Side-chain replacements in a minibinder against an XRE family regulator

The starting design is a helical minibinder of 73 residues that rests its second, third and fourth helices against a bacterial transcriptional regulator of the XRE family. All structures and effects on binding here are computed estimates, and none has been measured.

Target sequence: MEFGKTVKELRLKHNMTLRDLAKTSGCSISFLSQLERDLISPTVASLRKIADALGVTITSFFSGDDSETDSIVVRKDKRVRLGSKASKVVYESLKHREANSVLEPLYHILDKGAYSGDDYNIHLGEEFVYVMKGQVEITLDGRPMTLNEGDSALYNSNVPHRWKNTFDGETILLWVNTPPTF

Starting design: SSEAWKEFLKKAFKVIDDSKNLTGRQKNMVKETLESVGGKKVTSDVLYELYIIIGDDEVLNKLLKLLHEYNNQ

Modelled complex:
Amino acid sequence: MEFGKTVKELRLKHNMTLRDLAKTSGCSISFLSQLERDLISPTVASLRKIADALGVTITSFFSGDDSETDSIVVRKDKRVRLGSKASKVVYESLKHREANSVLEPLYHILDKGAYSGDDYNIHLGEEFVYVMKGQVEITLDGRPMTLNEGDSALYNSNVPHRWKNTFDGETILLWVNTPPTF
Amino acid sequence: SSEAWKEFLKKAFKVIDDSKNLTGRQKNMVKETLESVGGKKVTSDVLYELYIIIGDDEVLNKLLKLLHEYNNQ
């Protein structure tokens, strides 16, 4: 895993010394020197500070084509895929991984029997759900609501919520979160 | 898959299973993502998927450390 090469390249692109980056990020010169040589494993908090100082998103350190950071179009065949056979769910990200956005648009493909898990979700923000195909039950604060094809819901995420595919087949959802939770 | 990879998976799965902040779904997704690597080098796509799945900095920090150690073997 080579965060250090990307950090160094971005630092040099901005004409910064290690001292400059240390001052701007709040990280020590020693830490940045070791990171750029891949001698230490950074925390997520440290990576966020460095990303902010370099004017990029933290996902820039997970190696992407730099040309992808300038594109606002996500092609269907270039979506980042997340999935678990155990949960019978496929998520596809509809935003560029480098996009600095308050929205997180997701394409959810729910197999028959798919559900969000045994635990309720709770987090800051809002969620928007639109049923493109099939049927989903969303439970908000203990109140179940069935959404059919063409139905939508917009709700505050800081109440306990969960979902399950109640369709006898595949359900497809457009799901938009703010702020991003993935 | 090498013995180093199997030892990494044991450690990583323990970190995931011990988490109180990940849902069962998240735990399964992270495990599947890690298993898909199959003892090869961890790519940026895998790191991005882990970042997206894991909303918990503590778990992600522990996994990043284990991945760093594995890649430097």

Residues belong to the binder unless marked as the target's. Helix 4 lies along target residues L39 to V44, with D57 forming a salt bridge to target R48. Helix 3 covers target I58, T59 and F62, and pairs D45 with target R97. Helix 2 meets the target around its G83 and S84. Each design is compared with the working design, the best one so far.

The first replacement is I52E, at a helix 3 isoleucine that leans on target F182. Carrying it, the binder is predicted to bind less well than the starting design. No reliable pose emerges, but a charged group is probably a poor substitute for hydrocarbon beside an aromatic ring.

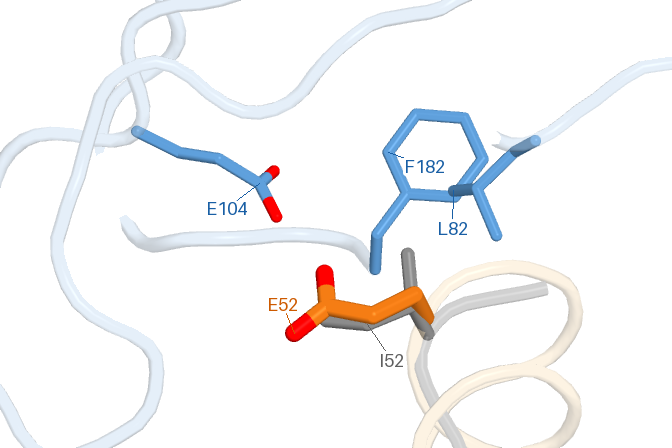
I52E overlaid on the earlier pose, with the old side chain gray, the new one orange and target L82, E104 and F182 blue. Throughout, dashed lines are the polar contacts of just the one model drawn; the text follows the consensus of the predictions, so the two can differ.

L64A shortens a helix 4 leucine that touches target F3 and hydrogen bonds through its backbone to target S41. The result is a far looser binder in the prediction, with no dependable placement. Alanine can still make backbone bonds, so the likely cost is lost nonpolar bulk.

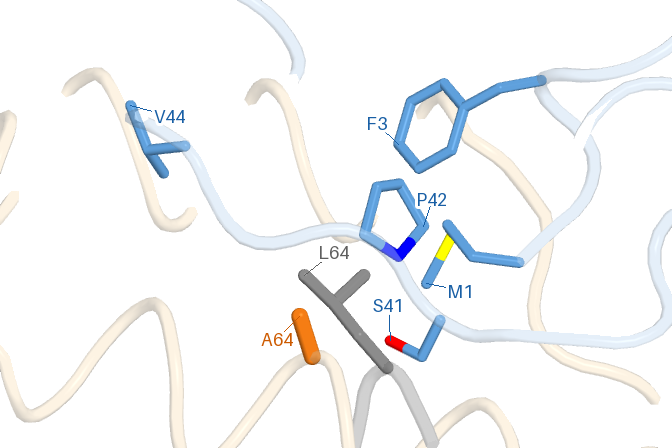
L64A beside target M1, F3, S41 and V44.

Y51T replaces the helix 3 tyrosine lying across target I58, T59 and F62. Against the working design, the variant is computed to bind much more weakly. Its position is uncertain, though a short, branched threonine presumably cannot span the surface that the ring covers.

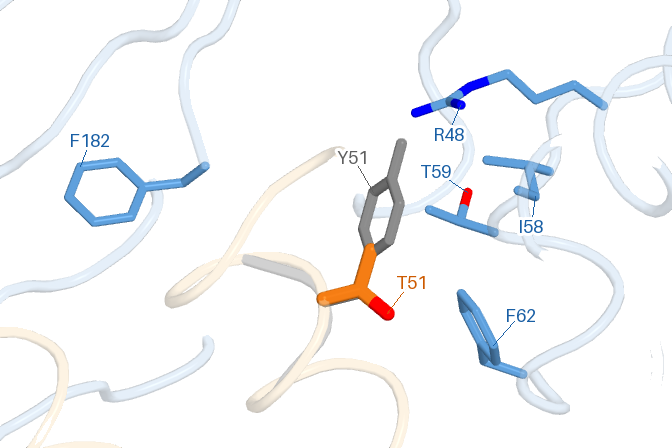
Y51T overlaid on the earlier pose, near target I58, T59 and F62.

N61Y changes a helix 4 asparagine that sits against target T43 and hydrogen bonds to the backbone of target V44. Modelled association is strongly disfavored, and the complex has no trustworthy arrangement. Tyrosine is probably too large to fit where the small amide meets the target's main chain.

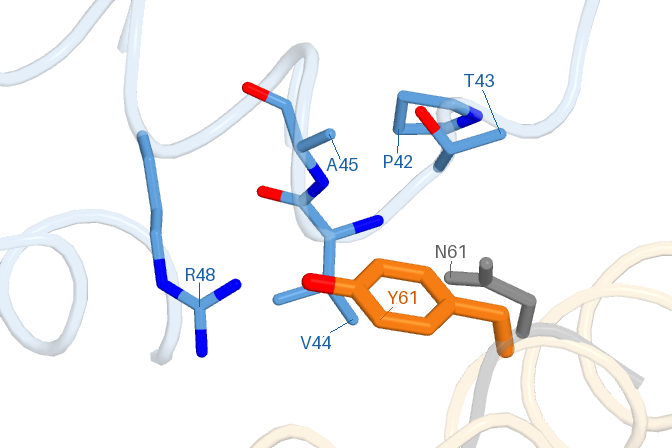
N61Y overlaid on the earlier pose, near target P42, T43 and V44.

I52R puts arginine in place of the isoleucine next to target F182. It is predicted to impair binding, and its contacts cannot be assigned with confidence. Since both charges fare worse here, the position seems to prefer a nonpolar side chain.

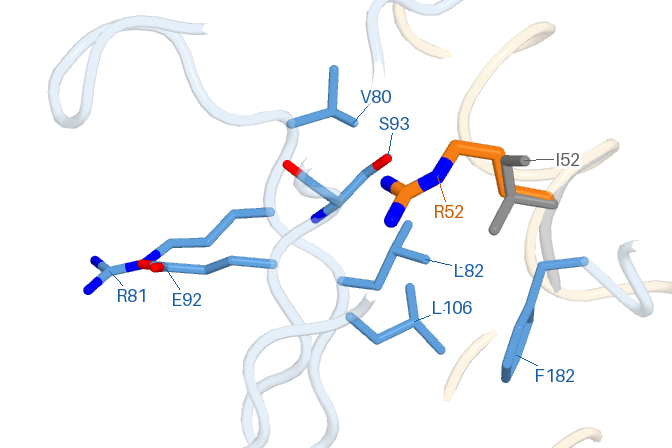
I52R overlaid on the earlier pose, near target V80, L82 and F182.

L64F exchanges the leucine on target F3 for an aromatic ring. In the model this looks like an improvement, and it becomes the working design. F64 keeps the leucine's contacts and also reaches target V44 and F62, while binder Y48 gains contact with target F62. The larger side chain appears to fill this hydrophobic patch more completely.

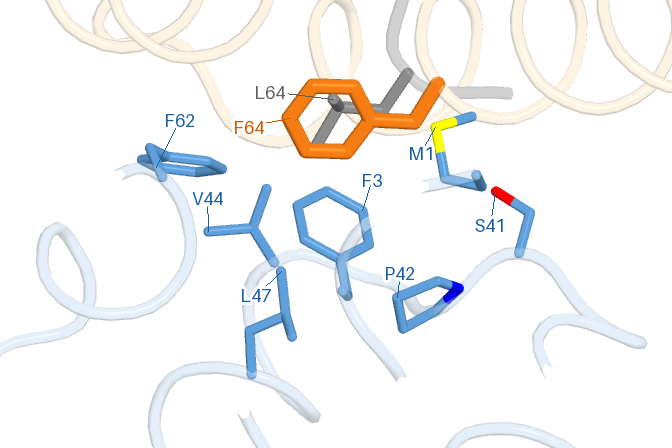
L64F among target F3, S41, V44 and F62.

F64H swaps the ring now touching target F3, V44 and F62 for an imidazole. With histidine, predicted binding is severely impaired and the pose is unresolved. A ring alone is apparently not enough, as histidine is smaller, more polar and costlier to bury.

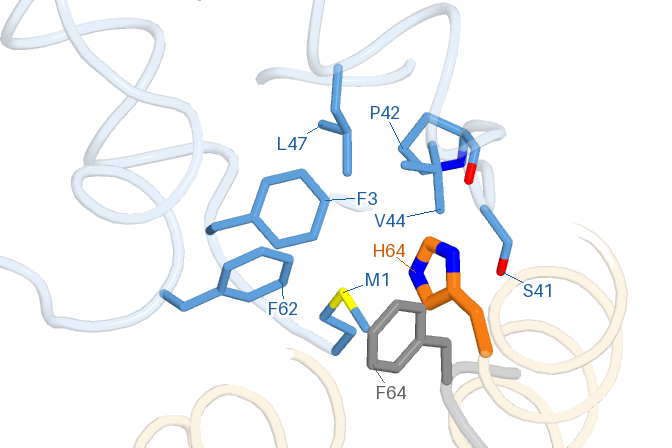
F64H among target F3, V44, L47 and F62.

T43H+H68N alters a binder loop threonine that only grazes target E2, along with the helix 4 histidine resting on target L39, I40 and S41. The resulting binder is expected to hold the target far more loosely. There is no reliable pose to inspect. Losing the broader contact of H68 is a plausible cause, but neither replacement is tested alone.

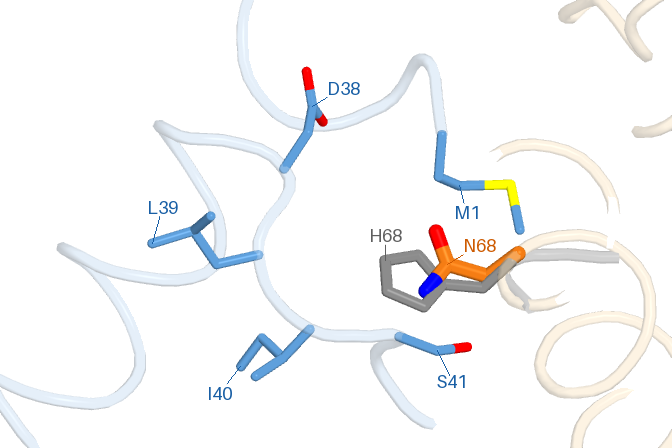
H68N overlaid on the earlier pose, near target L39, I40 and S41.

E49K reverses the charge of a helix 3 residue that touches target L82. Compared with the working design, the variant is predicted to bind more tightly, so K49 is carried forward with F64. The lysine lies along target V80 and L82 and hydrogen bonds to the backbone of target R81. Target F182 meanwhile trades its contact with binder I52 for one with binder M29. Lysine can donate a hydrogen bond to a backbone carbonyl, which glutamate cannot, and that may explain the gain.

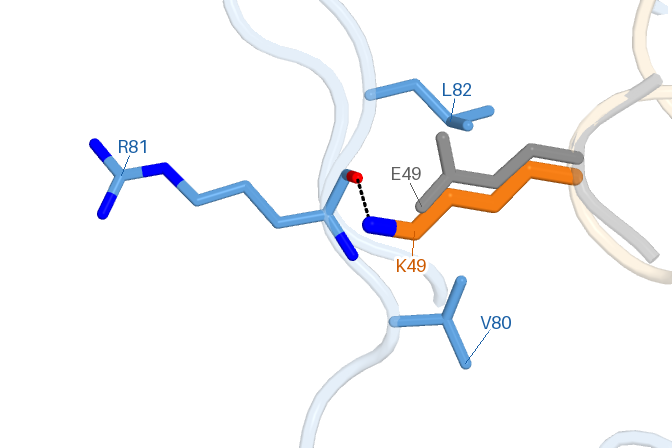
E49K beside target V80, R81 and L82.

N61D puts an acid in place of the amide that meets target T43 and the backbone of target V44. Computed association is on par with the working design, which keeps N61. Aspartate makes the same contacts, suggesting that size and the ability to accept a hydrogen bond matter more here than charge.

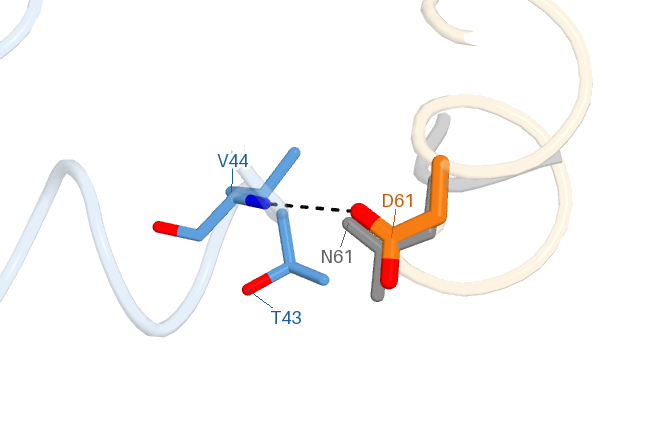
N61D beside target T43 and V44.

E32N shortens and neutralizes a helix 2 glutamate that touches and hydrogen bonds to target S84. The prediction is that it impairs binding. N32 has no lasting contact with the target, and binder D45, I52 and F64 lose their contacts with target R97, L82 and V44, respectively. The reach of glutamate may help keep the whole binder seated.

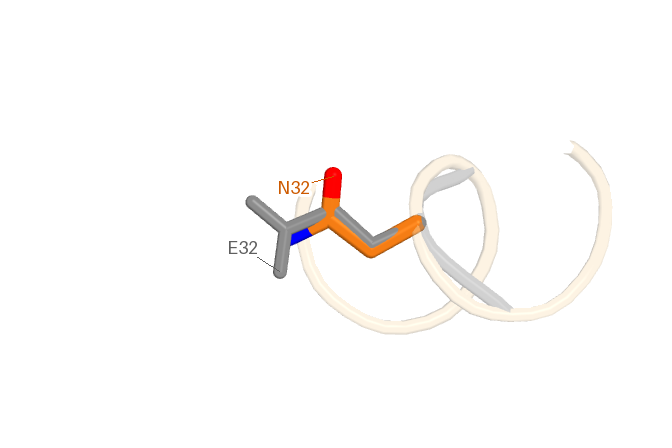
E32N with the old binder overlaid on the new pose and no target residue near enough to draw.

L67I changes a helix 4 leucine that has no consistent contact with the target. The modelled result looks like a wash, and the working design stays as it is. I67 touches target M1, but a contact at the end of the chain probably adds little.

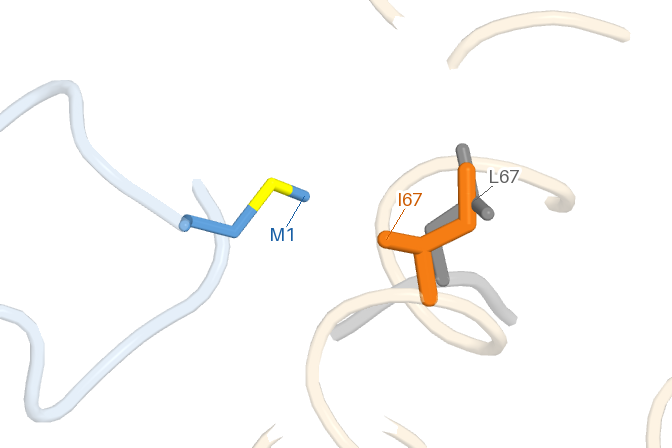
L67I beside target M1.

N61L places leucine where asparagine bonds to the backbone of target V44. Carrying it, the binder is greatly impaired in predicted binding and cannot be placed reliably. Leucine is close to asparagine in size but has no side-chain hydrogen bond to offer. Together with the tyrosine and aspartate results, this points to a need for a small polar residue.

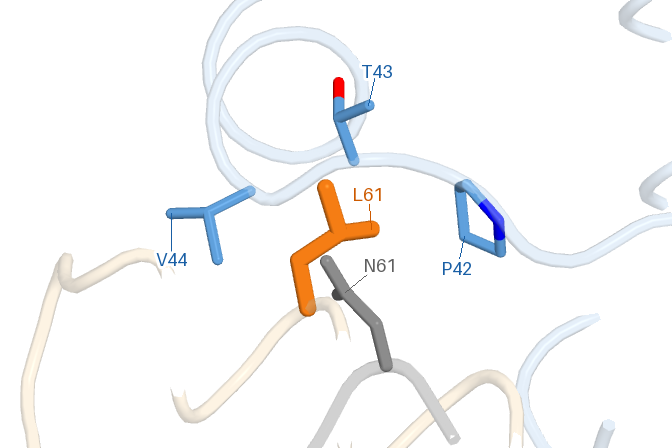
N61L beside target P42, T43 and V44.

F64S substitutes serine for the ring that, in the working design, contacts target M1, F3, V44 and F62. This gives a much looser binder by computation, without a well-defined pose. Serine, alanine and histidine all support the inference that this site needs a large hydrophobic side chain.

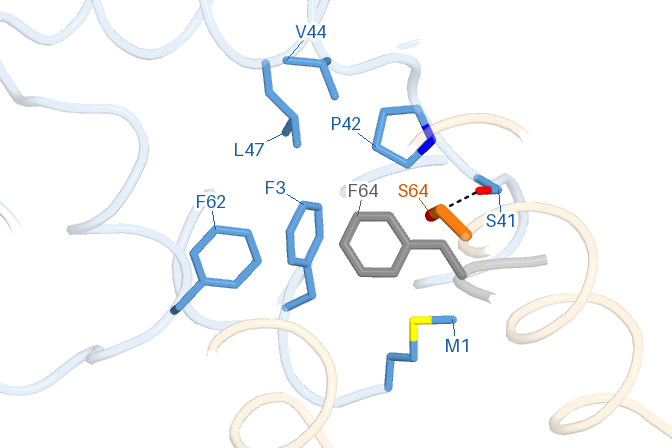
F64S among target M1, F3, V44 and F62.

M29W+Y48Q changes the helix 2 methionine on target L82, Y91 and F182, and the helix 3 tyrosine on target T59, F62, V80 and R97. Set against the working design, the variant is predicted to bind more weakly. W29 keeps the methionine's partners, whereas Q48 retains only target F62 and V80. The salt bridge from D45 to target R97 and the bond from K49 to target R81 also disappear. The contacts cast suspicion on Y48Q, though the bulk of tryptophan could contribute too.

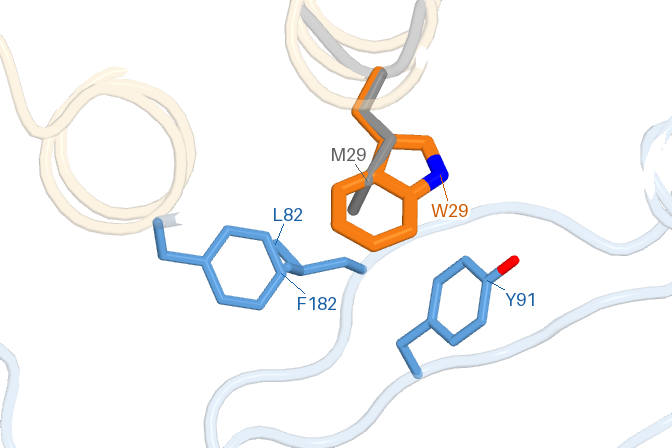
M29W with the old binder overlaid on the new pose, near target L82, Y91 and F182.

E32V puts a branched nonpolar residue in place of the glutamate bonded to target S84. It is expected to weaken binding. V32 merely brushes target S87. Binder Q26 gains a hydrogen bond to the backbone of target T181, but M29 leaves target F182, D45 loses its salt bridge and K49 loses its backbone bond. As with asparagine, a shorter, uncharged side chain seems unable to hold this part of the interface.

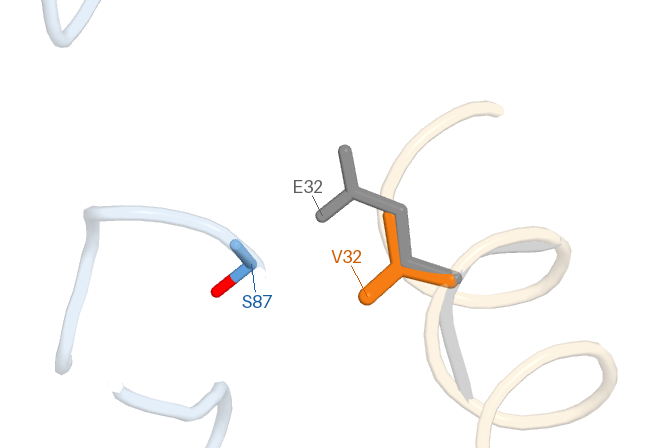
E32V with the old binder overlaid on the new pose, near target S87.

Q26K replaces a helix 2 glutamine that makes no persistent contact in the working design. The prediction looks like a step forward, and K26 is kept. The lysine lies against target F182 and hydrogen bonds to its backbone, while M29 gains contact with target G83. Target F182 ends the chain as modelled, so a positive charge may suit its terminal carboxylate.

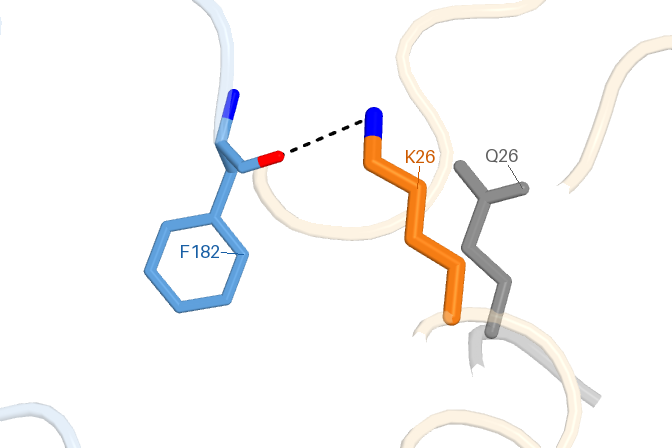
Q26K beside target F182.

I53V+L67I trims a helix 3 isoleucine that rests on target L82 and changes the leucine that now skims target M1. Computed association is favored over the working design, and both replacements are kept. V53 still touches target L82, I67 has no stable contact, and I52 returns to target F182. K26 loses its hydrogen bond, and M29 its contact with target G83. The earlier neutral result for L67I hints at a role for V53, but it came in a different background, and the contacts do not clearly explain the gain.

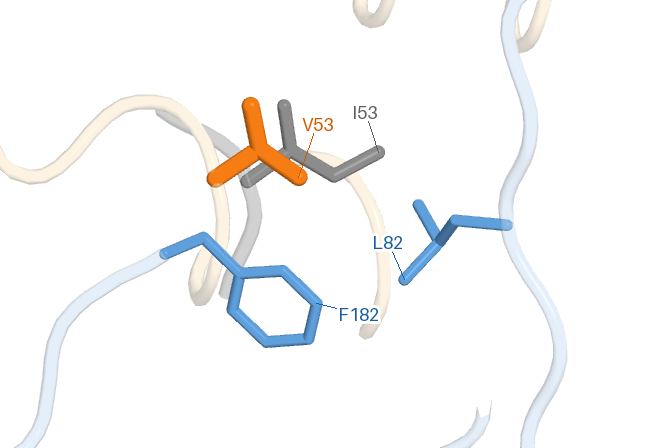
I53V beside target L82 and F182.

The best design overall is therefore Q26K+E49K+I53V+L64F+L67I. It is predicted to bind far better than the start, and its interface is modelled with confidence.

Final design: SSEAWKEFLKKAFKVIDDSKNLTGRKKNMVKETLESVGGKKVTSDVLYKLYIVIGDDEVLNKLFKLIHEYNNQ

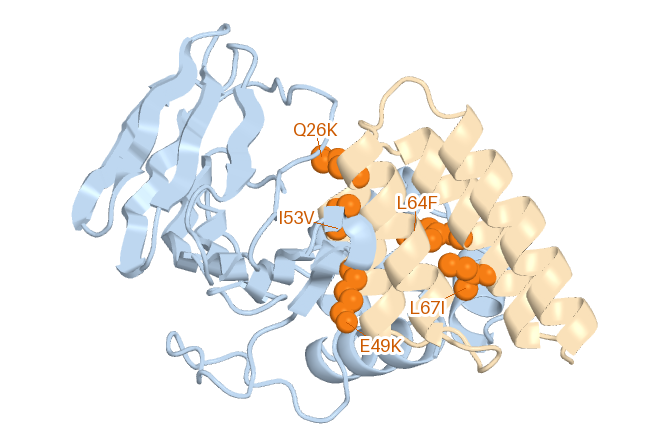
The final complex, with the target pale blue, the binder pale orange and side chains that differ from the start as orange spheres.

The predictions favor a binder that covers the target's hydrophobic patch at F3, V44 and F62 with large side chains. Phenylalanine is the best residue tried at binder position 64, and Y51 supplies a ring over target I58, T59 and F62. Y48 and H68 also appear worth keeping, although that evidence comes from paired replacements. Position 52 does best nonpolar, and valine is sufficient at 53 in the company of I67.

Around that core, the predictions favor polar side chains of suitable reach: asparagine or aspartate at 61 for the backbone of target V44, glutamate at 32 for target S84, lysine at 49 for the backbone of target R81, and lysine at 26 beside target F182. They argue against small or polar residues at 64, shrinking 51 to threonine, either charge at 52, bulky or nonpolar residues at 61, and shorter, neutral ones at 32.